A minibinder on the surface of D-alanine--D-alanine ligase

The patch of D-alanine--D-alanine ligase considered here is built around a short exposed strand. Beside it lies a loop carrying two neighboring phenylalanines, and close by are two tyrosines, a loop with an exposed glutamate, and a helix that offers a lysine. It is a mixed surface: greasy in the middle, charged around the rim, with free backbone groups along the strand. The enzyme, here from Catalimonadaceae, joins two D-alanines for the bacterial cell wall.

Target sequence: MKQTIAVVAGGSSSEYVISMKSAGLIMNCIDQERFDPYLVVIEKASWYAKHQNQAYPINRDDFSFKLNGHKIRFDFVYNIIHGTPGEDGKIQGYFDLLGIPYTGCDVTTSAITFNKSICKQLVHSHGVTTPQSIILRQSQPYTMAKLLQELNFPCFVKPNNGGSSFGASKVDQPEELEAAIAKAFEHDHEILIEEYILGRELTCGVYWEDGMARALPITEVVSKNAFFDYQAKYEGASEEITPARVDEDTTNRCQRLTERIYTLLGCRGLARIDYLMKDGELYFIEANTTPGCSPESIIPQQIRAAGLDIRKIVNDQLSV
Starting binder, 64 residues: RVIIVTARDDGDSFVLRAEDGRTLRLNRRAARNPAYMEDVARFLEEQGKPAAAAELRRWARRNR

The two are predicted to dock like this:
Amino acid sequence: MKQTIAVVAGGSSSEYVISMKSAGLIMNCIDQERFDPYLVVIEKASWYAKHQNQAYPINRDDFSFKLNGHKIRFDFVYNIIHGTPGEDGKIQGYFDLLGIPYTGCDVTTSAITFNKSICKQLVHSHGVTTPQSIILRQSQPYTMAKLLQELNFPCFVKPNNGGSSFGASKVDQPEELEAAIAKAFEHDHEILIEEYILGRELTCGVYWEDGMARALPITEVVSKNAFFDYQAKYEGASEEITPARVDEDTTNRCQRLTERIYTLLGCRGLARIDYLMKDGELYFIEANTTPGCSPESIIPQQIRAAGLDIRKIVNDQLSV
Amino acid sequence: RVIIVTARDDGDSFVLRAEDGRTLRLNRRAARNPAYMEDVARFLEEQGKPAAAAELRRWARRNR
């Protein structure tokens, strides 16, 4: 008997559109001889299943909808909402209360990883190198004089929760700090002021297979790029190089560290760990527990570079 | 020199994937630079991808 799957996408963050494109990839991957998948869109005001170009309201009391006079319930959820409420534990808590199993991290892991300060402290307590940082809460007093005593420049000021770069600022001079703090507080009640690490951006996907964490090939992200064969430099482009152009020792260290962090945090499903590498040292930046998964996203790039079958990886997550 | 395999709208980004495994991701800041967007569109046309160039121009207009 086929299990009925909800592929849950959308959300209430700036990543709504990429979540919908990720869901498209997931829907195309699911083996319809084994599973009966429906796209379920979560928007702030409206939750609905999509079927044959029609929208069917979701009953939030039991996460069901009606199709041709029949009530459709879901045996399992494939969660592909990036950011809130899919990446911070909120939708997981809803499904836990209903007793509906789902892909990816549980409430605890999602909440911990969505909070950059908490996640950094946890991995740091287990020997993972992290940038030095200070957390500020809007509800708690601080003085610029004390902050300036504790900080080195340049630094980054960013919202503490979320996967978006909105509200993030590099602060080169102390005089810029107050404005950067004010801007970050427009996006979150908690902000992180973090040591600037001048290094290479590396990001490593990881998934669960056969009782162990398996790292994917590493991607390097380059802001200054030579993708085109001319010297002109334009803003708003980044180059993603998969596999990253790093030596074998660095690759192994990053992949082993990624597998260790994944296991330590209690992750499930596909995740992506972001790093900065300076002088050969890997600094943990953040964990993405519902990483982008459109055909052009970093995770699919890494899966292709490994010669792995993304369809198998997707379908394997549906048999918890 | 660079051979494009795919070029498509990826939501907040427009993404070009090269045969050699490199990917170029263009964001909203790029979309706000018409000269850059036209350079990329002409590059795609020269690669024999006029449909992708049209998609890029639409994406850029939507994201300005």

Everything said here about binding, structures and outcomes alike, comes from computed predictions; nothing was measured.

In the starting model, the binder's third strand ran along the target's Gly236 to Glu240, pairing backbone to backbone. Binder residues Val2, Ile4, Ala18 and Leu24 covered the target's Phe227, while Arg8 and Arg17 faced its Glu296. The binder's second helix lay over Phe228 and Tyr234. Each variant below was made from the working design, meaning the best one so far.

The first variant carried one swap, Leu24 to Ser, in the middle of strand 3. Leu24 had rested against the target's Phe227, Phe228 and Ala237. The swap was predicted to be neutral, and the working design stayed as it was. Ser24 kept contact with Phe227 and hydrogen-bonded to Asn225, which may have offset the greasy contact it gave up.

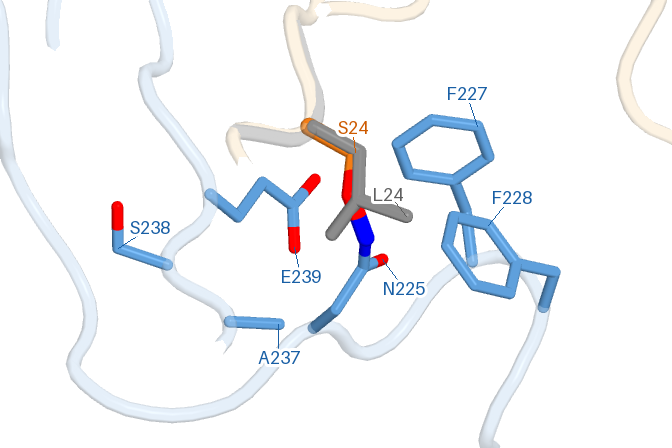
Close-up of Leu24 to Ser, with the old side chain gray, the new one orange, and target residues including Asn225, Phe227, Phe228 and Ala237 blue. These views use one predicted model apiece and draw its polar contacts as dashes; the text goes by what most predictions agree on, which may be fewer bonds.

The next variant joined Asp12 to Asn, in a loop, with Phe43 to Asp, on helix 2. Asp12 had only grazed the target's Ser14, and Phe43 had lain against Phe228. Together the swaps were predicted to be beneficial, and both were carried forward. The Asn12 side chain hydrogen-bonded to the backbone of Ser14, a plausible source of the gain, while Asp43 made only slight contact with Tyr230. The pair was not tested apart.

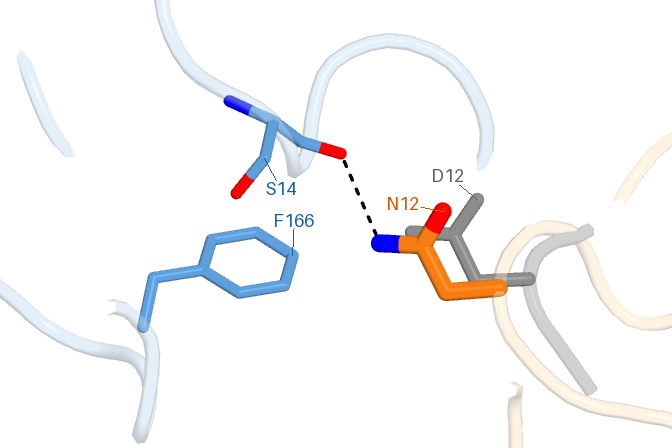
Close-up of Asp12 to Asn, with target residues Ser14 and Phe166.

Two helix positions changed next: Arg29 to Glu on helix 1 and Ala35 to Asp on helix 2. Arg29 had formed a salt bridge with the target's Glu235; Ala35 had no lasting contact. The variant was computed to be favorable and became the working design. Glu29 still touched Glu235, now without the salt bridge, and also Gly236. Asp35 met Tyr234 and hydrogen-bonded to it through its backbone, while Tyr36 and Asp39 gained contacts with Tyr230 and Tyr234. These new contacts along helix 2 may have outweighed the lost salt bridge.

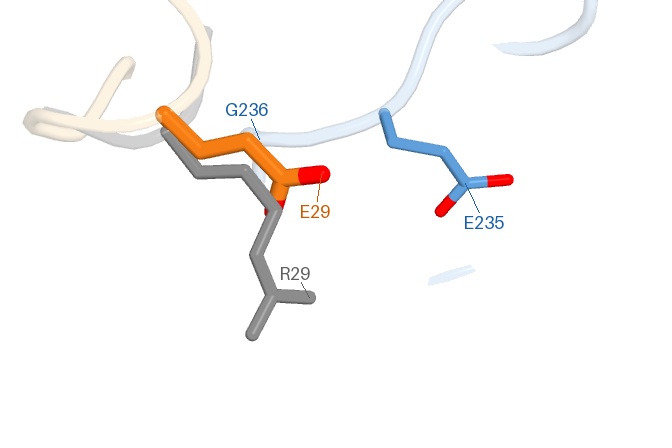
Close-up of Arg29 to Glu, with target residues Glu235 and Gly236.

The following variant combined Arg8 to Met, on strand 1, with Asn12 to Ser. Arg8 had held the target's Glu296 by a salt bridge, and Asn12 had its hydrogen bond to Ser14. The pair was predicted to be strongly deleterious and was dropped. Met8 still touched Glu296 but could not pair with its charge, and Ser12 made no lasting contact. Losing two polar contacts at once is a likely reason, though the swaps cannot be ranked.

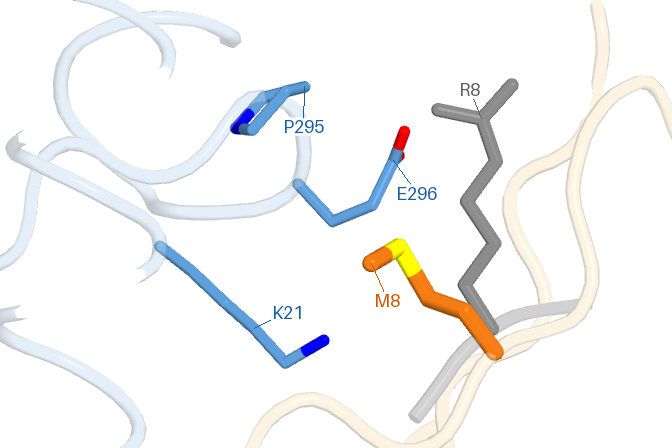
Close-up of Arg8 to Met, with target residues Lys21, Pro295 and Glu296.

A single swap came next, Arg25 to Trp on strand 3. Besides pairing its backbone with the target's Ser238, Arg25 had formed a salt bridge with Glu240 and hydrogen-bonded to the backbone of Glu296. The swap was predicted to diminish binding greatly, and Arg25 was kept. The model gave no reliable placement for Trp25, so its contacts cannot be read. An uncharged ring cannot replace the salt bridge, which probably contributed.

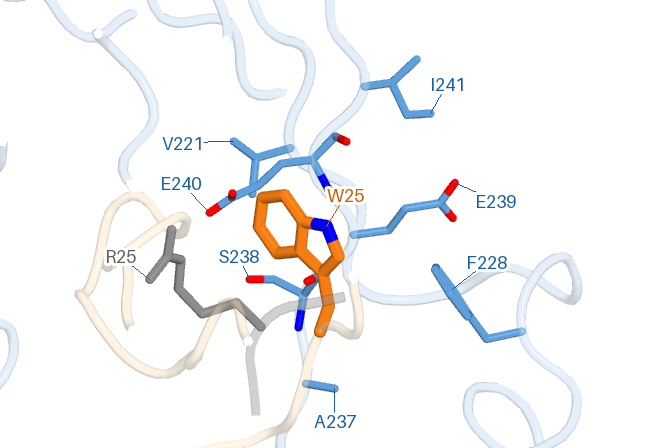
Arg25 to Trp, laid onto the earlier design's pose, with target residues including Ser238, Glu239 and Glu240.

Asp10 to Glu, in a loop, was then paired with Arg22 to Met, on strand 3. Asp10 had hydrogen-bonded to the target's Ser294; Arg22 had formed a salt bridge with Glu239 and lain against Phe227, with Arg245 also near. This variant was computed to be highly unfavorable, and neither swap was kept. Glu10 retained the bond to Ser294 and reached Ile18 and Lys21, but Met22 had no charge to offer Glu239. The binder also shifted, and Val2 and Ala18 came away from Phe227. The lost salt bridge may have mattered, though the shift blurs the cause.

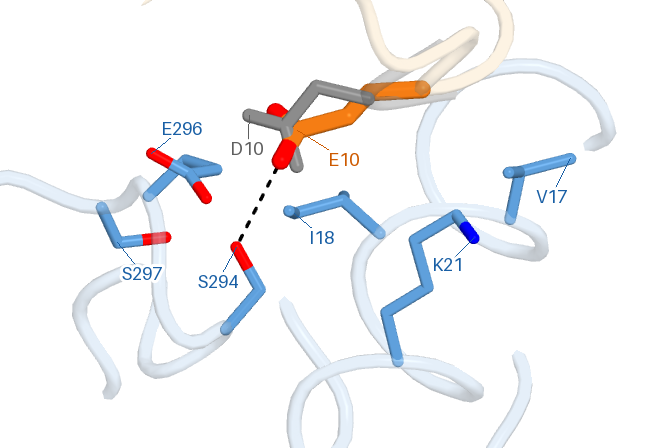
Close-up of Asp10 to Glu, with target residues including Ile18, Lys21 and Ser294.

Another pair set Asp20 to Lys, in a loop, beside Asp35 to Ala, which restored the starting residue. Asp20 had no lasting contact, while Asp35 touched Tyr234 and hydrogen-bonded to it through its backbone. The outcome was predicted to be strongly deleterious, so both aspartates stayed. Neither new residue held the target, and Asp39 lost its contact with Tyr234. Weaker contact around that tyrosine fits the direction of the result, but the contacts do not fully explain its size.

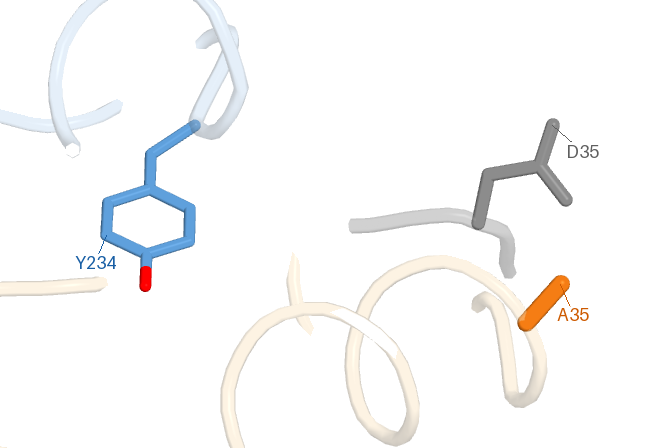
Close-up of Asp35 to Ala, with target residue Tyr234.

Asn27 to Leu, near the end of strand 3, was tried alone. Asn27 had paired backbone to backbone with the target's Gly236 and lain against it. The swap was predicted to diminish binding greatly, and Asn27 remained. Leu27 lost that pairing, and the binder moved, taking Val2 and Ala18 off Phe227. A bulky greasy side chain probably suited this place poorly.

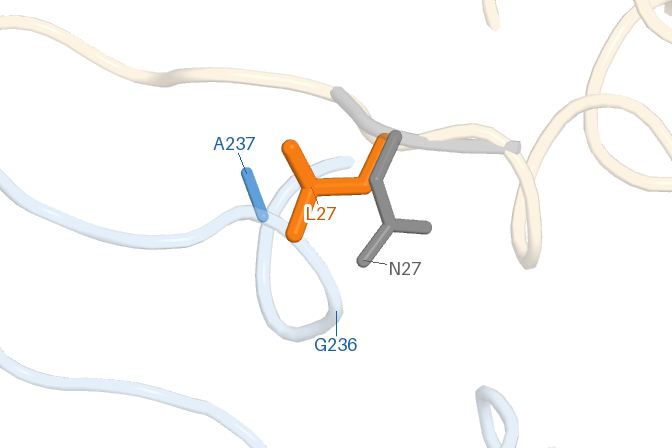
Close-up of Asn27 to Leu, with target residues Gly236 and Ala237.

Four swaps then came together: Arg8 to Tyr, Asp20 to Gln, Asn27 to Thr, and Gln47 to Asn on helix 2. Arg8 still had its salt bridge with Glu296 and Asn27 its pairing with Gly236; Asp20 and Gln47 had no steady contacts. The set was predicted to boost binding, and all four were carried forward. Tyr8 lay against Lys21, Pro295 and Glu296. Thr27 kept the backbone pairing and added a side-chain hydrogen bond to the backbone of Gly236. Gln20 barely reached Thr242, and Asn47 reached nothing. Broader contact from Tyr8 and the extra bond from Thr27 may both have helped, but no variant separated them.

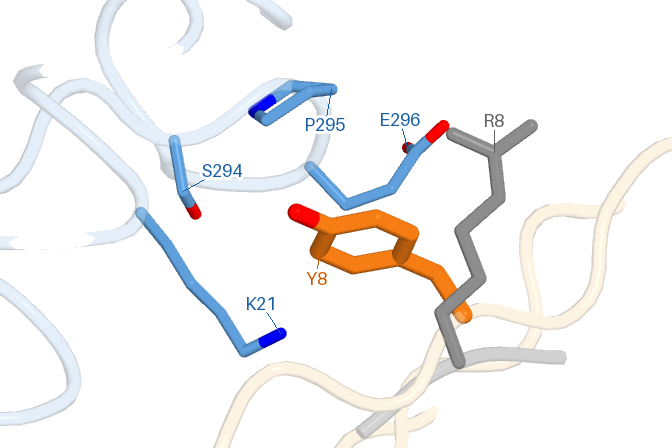
Close-up of Arg8 to Tyr, with target residues Lys21, Ser294, Pro295 and Glu296.

Two conservative swaps followed, Leu24 to Ile and Glu29 to Asp. Leu24 was touching Phe227 and Phe228, and Glu29 was touching Glu235 and Gly236. The variant was predicted to be deleterious, by a plain margin, and the working design stood. Ile24 kept only Phe227, and Asp29 barely met its neighbors. Since Ser24 had also lost Phe228 without a predicted penalty, that loss alone is a weak explanation; the shorter reach of Asp29 may have contributed.

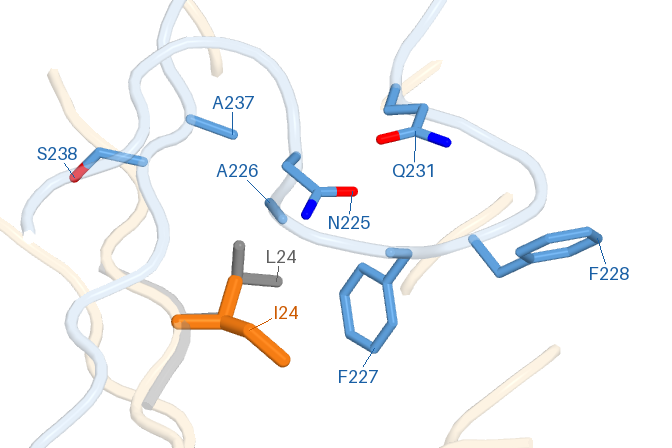
Close-up of Leu24 to Ile, with target residues including Phe227, Phe228 and Ala237.

Thr6 to Arg, on strand 1, was a lone swap. Thr6 had only brushed the target's Glu296. The change was computed to be favorable, and Arg6 joined the working design. It lay against Glu296 and formed a salt bridge with it, and Asp35 regained contact with Tyr234. The attraction between opposite charges is the simplest explanation.

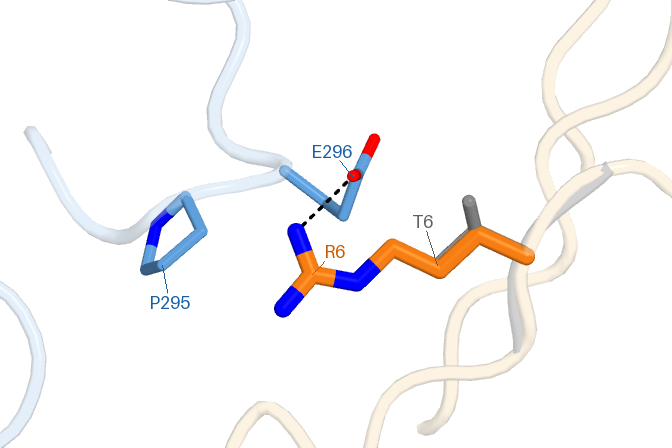
Close-up of Thr6 to Arg, with target residues Pro295 and Glu296.

Asp9 to Gln, on strand 1, was next combined with Gly21 to Val, in a loop. Both old residues worked through their backbones: Asp9 hydrogen-bonded to the target's Lys21, and Gly21 paired with Thr242. The variant was predicted to be strongly deleterious and was set aside. No trustworthy pose came out, so the new contacts are unknown. The added bulk of valine may have disturbed the close approach at Gly21, but Gln9 could share the blame.

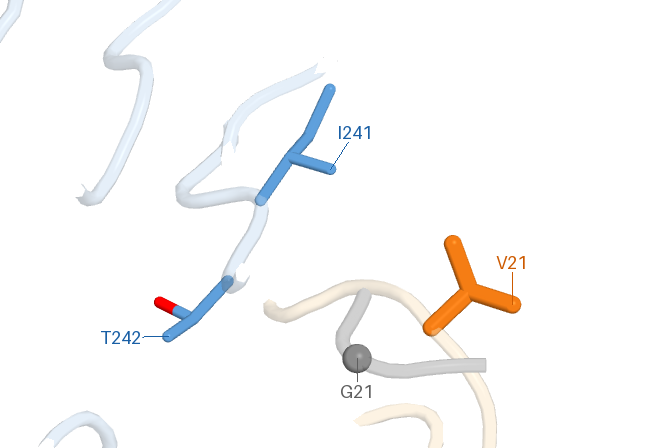
Close-up of Gly21 to Val, with target residues Ile241 and Thr242.

A broader variant changed Leu16 to Phe and Arg17 to Glu on strand 2, Leu24 to Phe on strand 3, and Ala30 to Lys on helix 1. Leu16 had touched Phe228; Arg17 had formed a salt bridge with Glu296, with Arg304 near; Leu24 had covered Phe227, Phe228 and Ala237; and Ala30 had sat against Gly236. Together the swaps were computed to be highly unfavorable, and none was kept. The new arrangement could not be modelled with confidence. Placing Glu17 by Glu296 would set like charges together, a probable contributor among four changes.

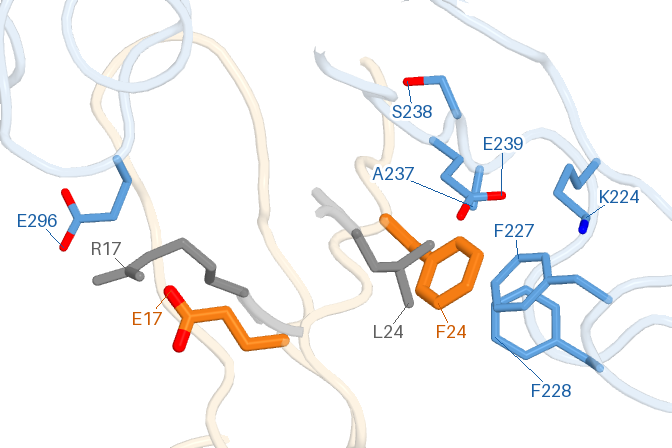
Close-up of Leu24 to Phe and Arg17 to Glu, with target residues including Phe227, Phe228 and Glu296.

Asp39 to Glu, on helix 2, was joined with Ala53 to Leu, on helix 3. Asp39 had formed a salt bridge with the target's Lys233, hydrogen-bonded to Tyr234 through its side chain and to Tyr230 through its backbone, and touched both tyrosines. Ala53 had no lasting contact. The pair was predicted to diminish binding greatly, and Asp39 stayed. Glu39 hardly touched Tyr230, and Leu53 met nothing. Glutamate keeps the charge but is longer, so size may be what failed.

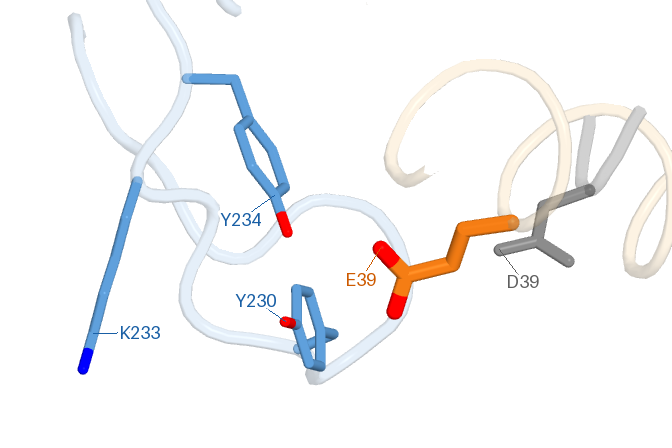
Close-up of Asp39 to Glu, with target residues Tyr230, Lys233 and Tyr234.

The same Asp39 to Glu swap then appeared with Ala30 to Asp, on helix 1. Asp39 held the contacts just described, and Ala30 lay against Gly236. This variant, too, was predicted to be strongly deleterious, and the working design did not change. Its pose was too uncertain to show new contacts. The longer side chain at 39 remains a plausible problem, now mixed with a larger, charged residue at 30.

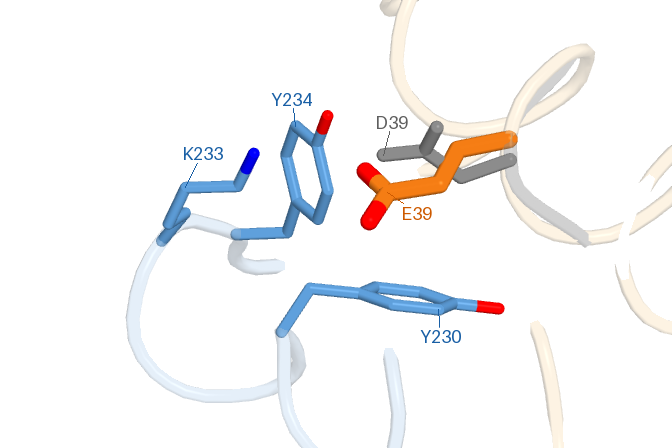
Asp39 to Glu, laid onto the earlier design's pose, with target residues Tyr230, Lys233 and Tyr234.

Arg22 to Phe, on strand 3, was paired with Asp39 to Asn. Arg22 had formed its salt bridge with Glu239 and touched Phe227, and Asp39 still bridged to Lys233. The swaps were computed to be highly unfavorable, and both were rejected. Again no dependable pose emerged. Each swap removed a charge that had faced its opposite on the target, which likely hurt, in unknown shares.

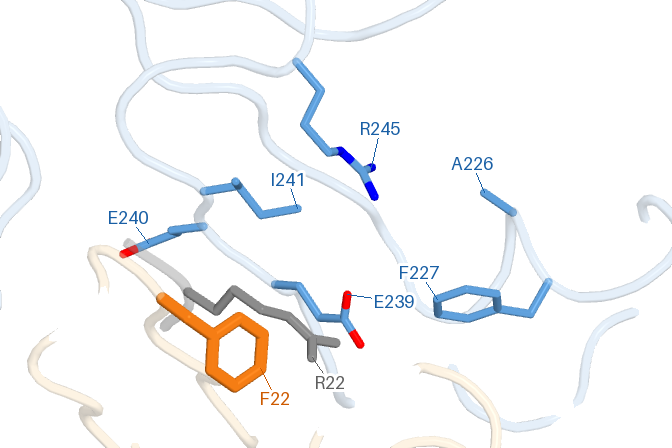
Close-up of Arg22 to Phe, with target residues including Phe227, Glu239 and Arg245.

The best design overall was therefore the one completed by Thr6 to Arg, which also carried Tyr8, Asn12, Gln20, Thr27, Glu29, Asp35, Asp43 and Asn47. It was predicted to be far better than the start.

Best design: RVIIVRAYDDGNSFVLRAEQGRTLRLTREAARNPDYMEDVARDLEENGKPAAAAELRRWARRNR

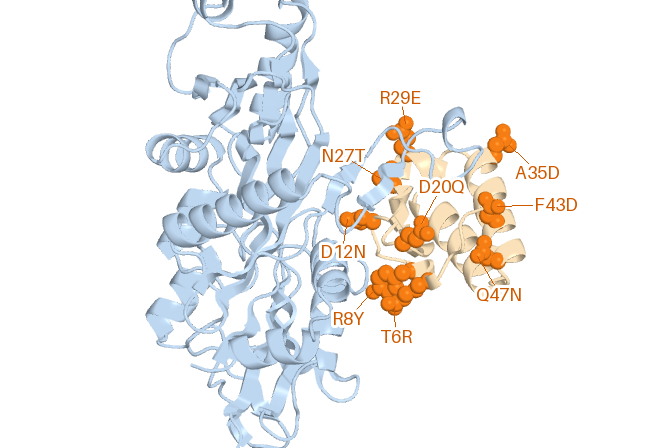
The whole complex, target pale blue and binder pale orange, with side chains that differ from the start shown as orange spheres.

What this target wants, as far as the predictions go, is a strand laid along Gly236 to Glu240 with matched charges around it. Arginine is favored at 25, facing Glu240, and at 6, facing Glu296; both were tested alone. Arginine also looks right at 22, opposite Glu239, and at 17, by Glu296, though those positions were changed only in company. At 27, beside Gly236, a small polar residue is favored and leucine is not.

The phenylalanines call for greasy cover, supplied in the model by Val2, Ile4, Ala18 and Leu24 on Phe227 and by Leu16, Leu24 and Val40 on Phe228. Position 24 has some latitude, since serine alone was neutral. On helix 2, aspartate at 39 suits Lys233 and the two tyrosines; variants with glutamate or asparagine there all fared far worse, always alongside another swap. Aspartate at 35 is favored more tentatively, as is asparagine at 12, near Ser14. Position 8 accepted tyrosine in place of arginine, so a charge there does not seem essential.

The predictions advise against removing or reversing charges that face an opposite charge, and against bulk where the backbones run close. Small residues at 21 and 30 are the cautious choice, since larger ones appeared only in failing combinations. Not every charge must be matched, however: glutamate at 29 sits near Glu235 in the best design, a reminder to judge a swap by the whole interface.